A protein surface crowded with charged side chains poses a particular problem for a binder: acids and bases give up water reluctantly, and the nonpolar patches between them must be reached without leaving a charge buried and unpaired. The site considered here, on a bacterial sucrose phosphatase-like domain-containing protein, was such a surface, with glutamates, aspartates, lysines and arginines interspersed among prolines and phenylalanines.

Target sequence: MTTLALPSEAARKIRYLLTDVDDTITTGGKLLPETFQALHRLHGAGIQIVPVTGGCAGWCDQIARTWPVAAVIGENGAFHITKDAGNRLIYHRWQEEETQSANQGKILETAFEILAQCPSLQLAKDQSFRLADVAIDYNQDVSRAPQEEVDFALGAFRRAGINAKASSIHINAWIGDFNKAKAARKLLGDKFGLQEQAMHEMVLYAGDAPNDEPMFAFFPNSVGMANIRPHWNSLSHHPAFVTEAESGLGFVEMADALLTAQTEQEGGESIKNSIGKPAKRAGNSVS

The starting design was an 83-residue minibinder that presented two helices to this site.

Starting binder sequence: MKNLSKEEKEIFYAILMIAIIDMEDYVDSTYFEYNKIEFDYDSGDSSYTKEDVKKAKKKYKDAEKIEADLAEILFEVYKELKS

All structures and all changes in binding described here were computed rather than measured. Each trial applied mutations to the current lead, meaning the best design up to that point, and was judged against it.

## Trial 1: I20V/Y78E

In the starting design, binder I20 on helix 1 only grazed target D151, while Y78 on helix 2 lay against target P146 and E148. Compared with the current lead, I20V/Y78E produced much looser predicted binding and was discarded.

The variant could not be placed reliably on the target, so its contacts were unknown. Replacing an aromatic ring with a carboxylate beside target E148 plausibly exchanged packing for repulsion, although a contribution from I20V could not be excluded.

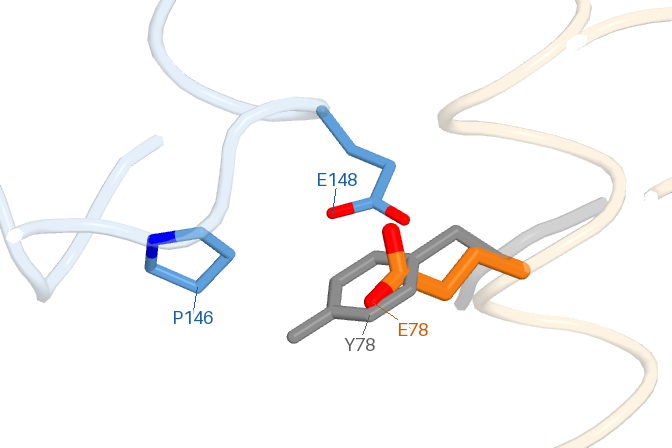
Y78E laid onto the earlier design's pose near target P146 and E148, with the old side chain in gray, the new one in orange and target residues in blue. The close-ups each come from a single predicted structure, whose polar contacts are dashed; some don't hold up in repeat predictions, and the text doesn't count them.

## Trial 2: F32M/E64L

Binder F32 on helix 1 rested on target A217 and H237, and E64 on helix 2 lay along target R158, forming a salt bridge with it. The predicted affinity conferred by F32M/E64L trailed that of the current lead by a wide margin.

No dependable bound structure emerged. Leucine could not have kept the salt bridge, and flexible methionine may have fitted less well than a flat ring, but the two effects were not separated.

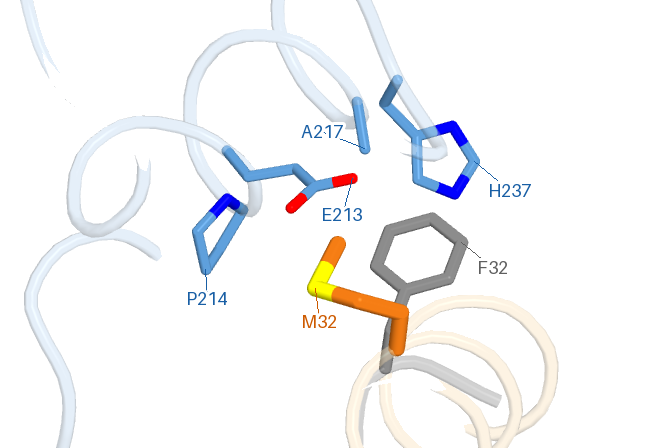
F32M with target E213, P214, A217 and H237.

## Trial 3: Y78H

This mutation changed only binder Y78, the ring that covered target P146 and E148. With Y78H on the binder, computed affinity decreased relative to the current lead, which was retained.

The bound arrangement was again uncertain, but here the loss belonged to one position. Histidine is smaller and more polar than tyrosine, which suggested that this patch needed a broad ring surface.

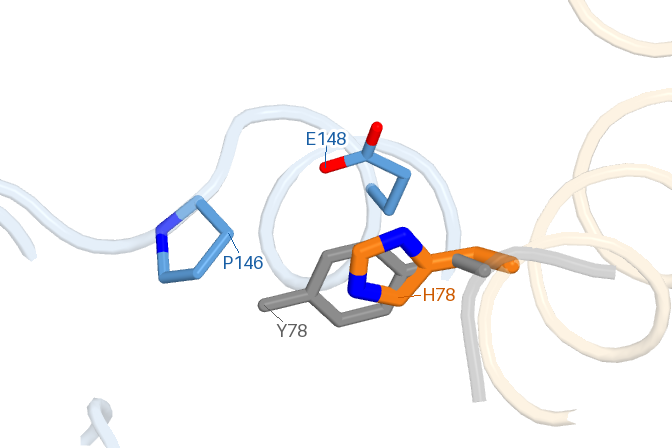
Y78H beside target P146 and E148.

## Trial 4: D69Q/A71Y

On binder helix 2, D69 formed a salt bridge with target R159, and A71 sat against target D151. When D69Q/A71Y was assessed, the binder was predicted to underperform the current lead severely.

New contacts could not be assigned. Glutamine removed the charge that complemented target R159, and tyrosine may have been too bulky for a space occupied by a methyl group. Either change could have accounted for the result.

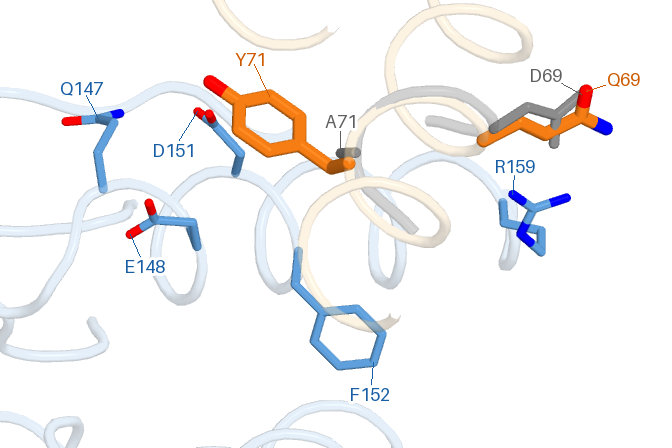
A71Y and D69Q laid onto the earlier design's pose, with target Q147, E148, D151, F152 and R159.

## Trial 5: E24D/F39A

Both positions lay on binder helix 1, where E24 was close to the similarly charged target D151 and F39 contacted target R185, E196 and F218. E24D/F39A produced far looser modelled binding than the current lead.

The model gave no trustworthy placement. Alanine probably gave up the contacts of the ring without offering any interaction in exchange, while aspartate kept the negative charge at position 24 on a shorter arm. Their shares of the loss were unknown.

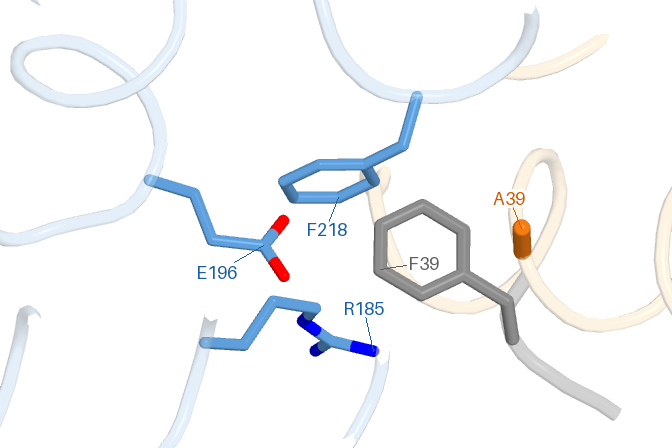
F39A with target R185, E196 and F218.

## Trial 6: E67V/F75L

On binder helix 2, E67 paired with target R158, and F75 nestled among target Q117, E148, E149 and F152. The affinity expected from E67V/F75L fell far short of that of the current lead.

Without a reliable complex, the cause could only be inferred. Leucine may have filled the space around target F152 less completely than phenylalanine. Valine, which is short and poorly suited to helices, may have removed an ion pair without adding useful packing.

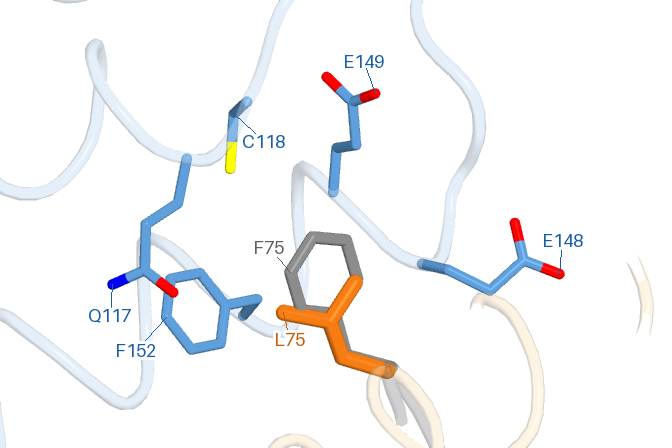
F75L laid onto the earlier design's pose, among target Q117, C118, E148, E149 and F152.

## Trial 7: E24F/A71P

Both binder residues bordered target D151, E24 as a nearby negative charge and A71 through direct contact. For variant E24F/A71P, predicted affinity decreased sharply, and the starting design remained the current lead.

No convincing binding geometry was found. Proline lacks a backbone amide hydrogen and probably distorted helix 2 where it met the target, so little could be concluded about phenylalanine at position 24.

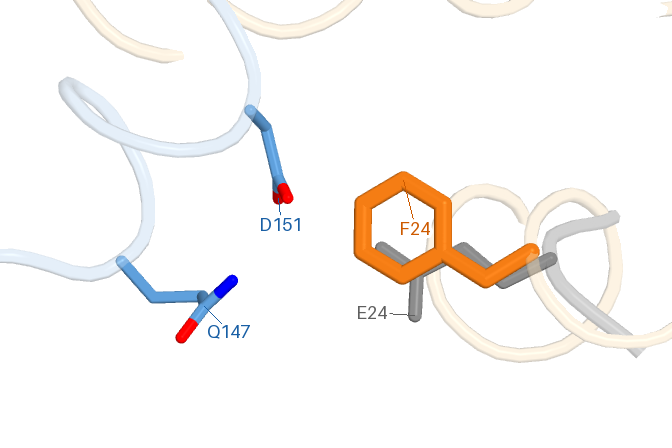
E24F laid onto the earlier design's pose, near target Q147 and D151.

## Trial 8: Y13H

Binder Y13 on helix 1 leaned on target E148 and formed a hydrogen bond with it. On assessment of Y13H, the binder outperformed the current lead in predicted binding, and the mutation was carried forward.

H13 kept the hydrogen bond, but neither it nor binder F75 still packed against target E148. A smaller donor may have satisfied the carboxylate while leaving it better hydrated, although the contacts alone did not explain the gain.

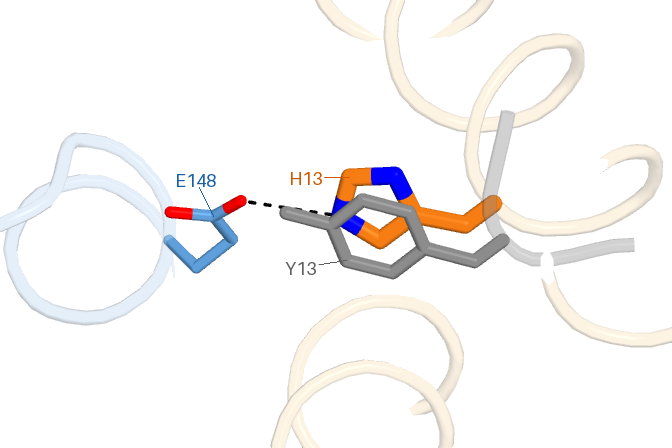
Y13H beside target E148.

## Trial 9: D25Q/E67F

Binder D25 on helix 1 had no persistent contact with the target, whereas E67 on helix 2 formed a salt bridge with target R158. Compared with the current lead, D25Q/E67F produced much tighter predicted binding, and both mutations were kept alongside Y13H.

Q25 now touched target S234, F67 lay across target D151, L154 and G155, and binder E24 gained a salt bridge with target K165. Because glycine has no side chain, target G155 probably left a shallow hollow where a ring could repay the lost ion pair. Removing two acids may also have eased repulsion from the target's carboxylates. Neither mutation was tested alone, so the gain belonged to the pair.

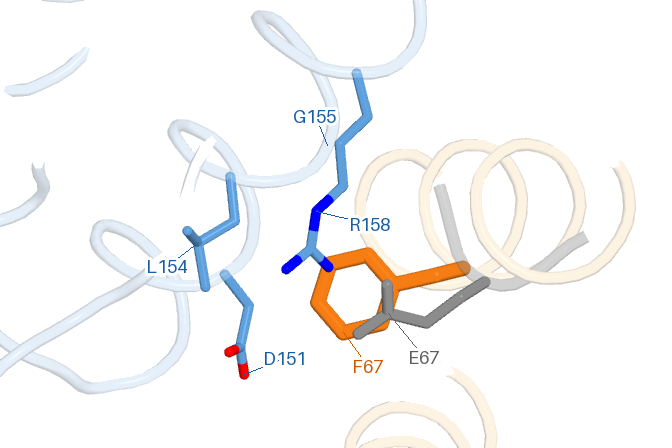
E67F with target D151, L154, G155 and R158.

## Trial 10: F32I/Y78W

In the current lead, binder F32 contacted target E213, P214, A217 and H237, and Y78 still covered target P146 and E148. The computed affinity conferred by F32I/Y78W roughly equalled that of the current lead, and the pair was not adopted.

I32 lost target A217 but kept the other partners, while W78 extended its coverage to target E149. Binder D28 also came near the negative charge of target E213. Both replacements may have been adequate packing groups, or small gains and losses may have cancelled.

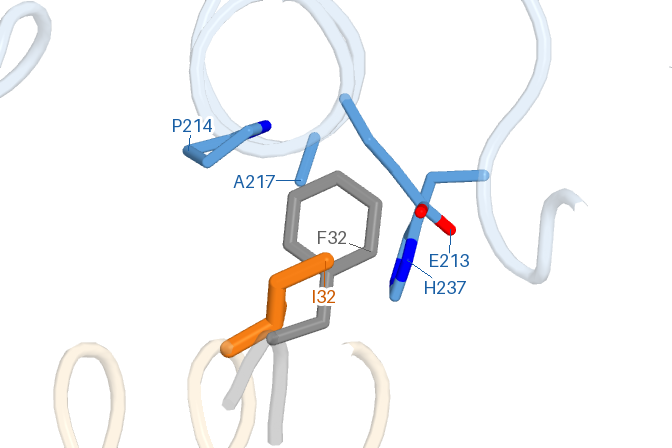
F32I with target E213, P214, A217 and H237.

## Trial 11: D28N

Binder D28 on helix 1 formed a salt bridge with target K165. With D28N on the binder, modelled affinity approximately matched that of the current lead, which stayed in place.

N28 formed a hydrogen bond with target K165, and the salt bridge from binder E24 to that lysine disappeared. A neutral acceptor apparently sufficed, perhaps because the cost of dehydrating the charges had offset much of their attraction.

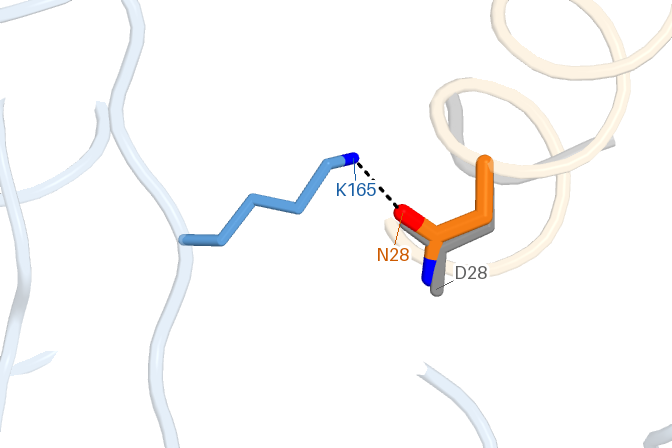
D28N beside target K165.

## Trial 12: S29A/S47N

Binder S29 on helix 1 made only glancing contact with target S236, and S47, in a loop, had no regular partner on the target. When S29A/S47N was assessed, the binder was predicted to perform much like the current lead, and neither mutation was retained.

Neither A29 nor N47 engaged the target consistently, suggesting that both positions were peripheral to the interface.

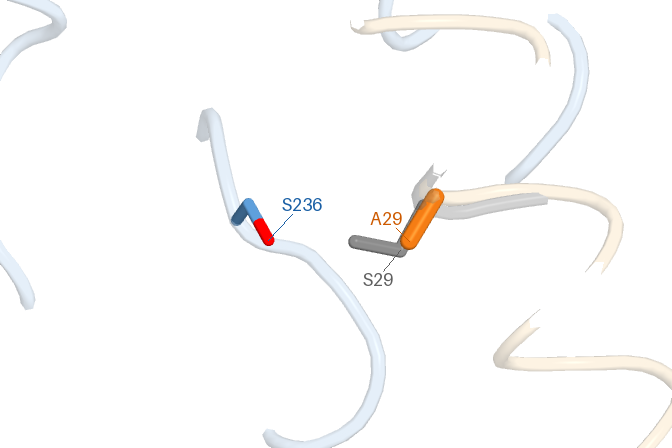
S29A near target S236.

## Trial 13: Y31F/Y78W

Binder Y31 on helix 1 formed a hydrogen bond with target N179, while Y78 rested on target P146 and E148. Y31F/Y78W produced predicted binding about equivalent to that of the current lead and was set aside.

Lacking the hydroxyl, F31 made no lasting target contact. W78 again added target E149 to its partners, and binder K61 gained a hydrogen bond with target N163. The bond from Y31 therefore seemed either minor or compensated by these additions.

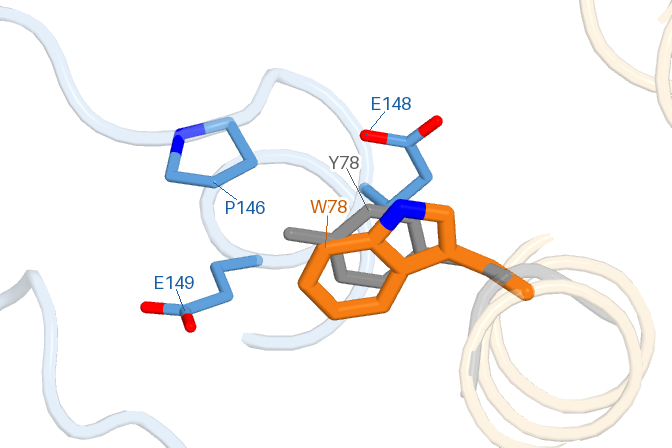
Y78W with target P146, E148 and E149.

## Trial 14: S29Q/F39D

On binder helix 1, S29 brushed target S236, and F39 lay against target R185, E196 and F218. The affinity expected from S29Q/F39D was about level with that of the current lead, which was kept.

Q29 found no stable partner, whereas D39 formed a salt bridge with target R185. The hydrogen bond from binder N35 to target N179 and the salt bridge from binder E64 to target R158 were lost. The new ion pair may have replaced the ring's packing, an option that alanine had lacked in trial 5, although the accompanying mutations differed.

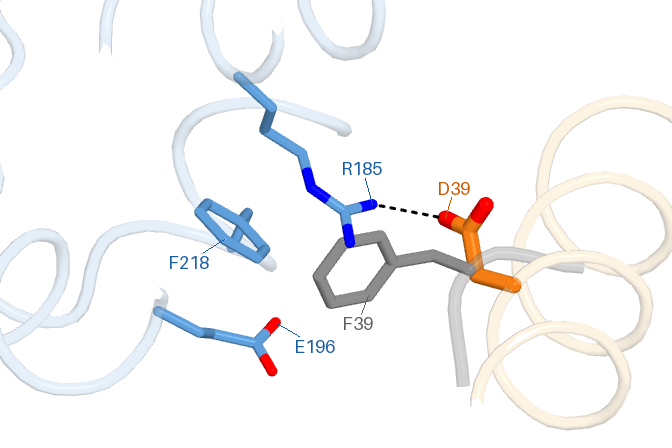
F39D with target R185, E196 and F218.

## The resulting design

The best design overall was Y13H/D25Q/E67F, obtained in trial 9. Its interface was modelled with confidence, and its predicted binding was far stronger than that of the starting design.

Final binder sequence: MKNLSKEEKEIFHAILMIAIIDMEQYVDSTYFEYNKIEFDYDSGDSSYTKEDVKKAKKKYKDAEKIFADLAEILFEVYKELKS

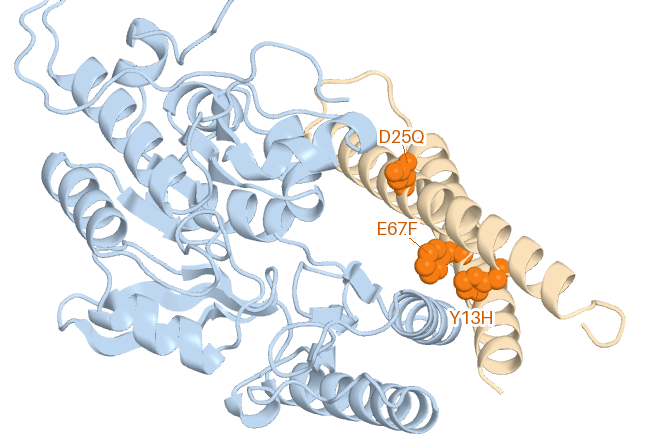
The final complex, with the target in pale blue, the binder in pale orange and the side chains of Y13H/D25Q/E67F as orange spheres.

## What the predictions favored

Along binder helix 2, the predictions favored rings around a small central residue: F67 over target L154 and G155, A71 against target D151, F75 beside target F152, and tyrosine or tryptophan at 78 over target P146 and E148. Binder acids E64, D69 and E72 complemented target R158 and R159. Most of these preferences were inferred from paired mutations or from contacts alone.

On helix 1, they favored histidine at 13 as a hydrogen-bond partner for target E148 and, together with F67, neutral glutamine at 25. There was more latitude elsewhere. Position 28 accepted an acid or its amide opposite target K165, position 32 accepted phenylalanine or isoleucine near target P214 and H237, and position 39 accepted a ring or an acid that engaged target R185. Positions 29 and 47 appeared to matter little.

The clearest change to avoid was a smaller, more polar residue at binder position 78. The predictions also disfavored combinations that put bulk or proline at 71, cut 39 back to alanine, shrank the side chains at 67 and 75, or placed methionine at 32 with leucine at 64.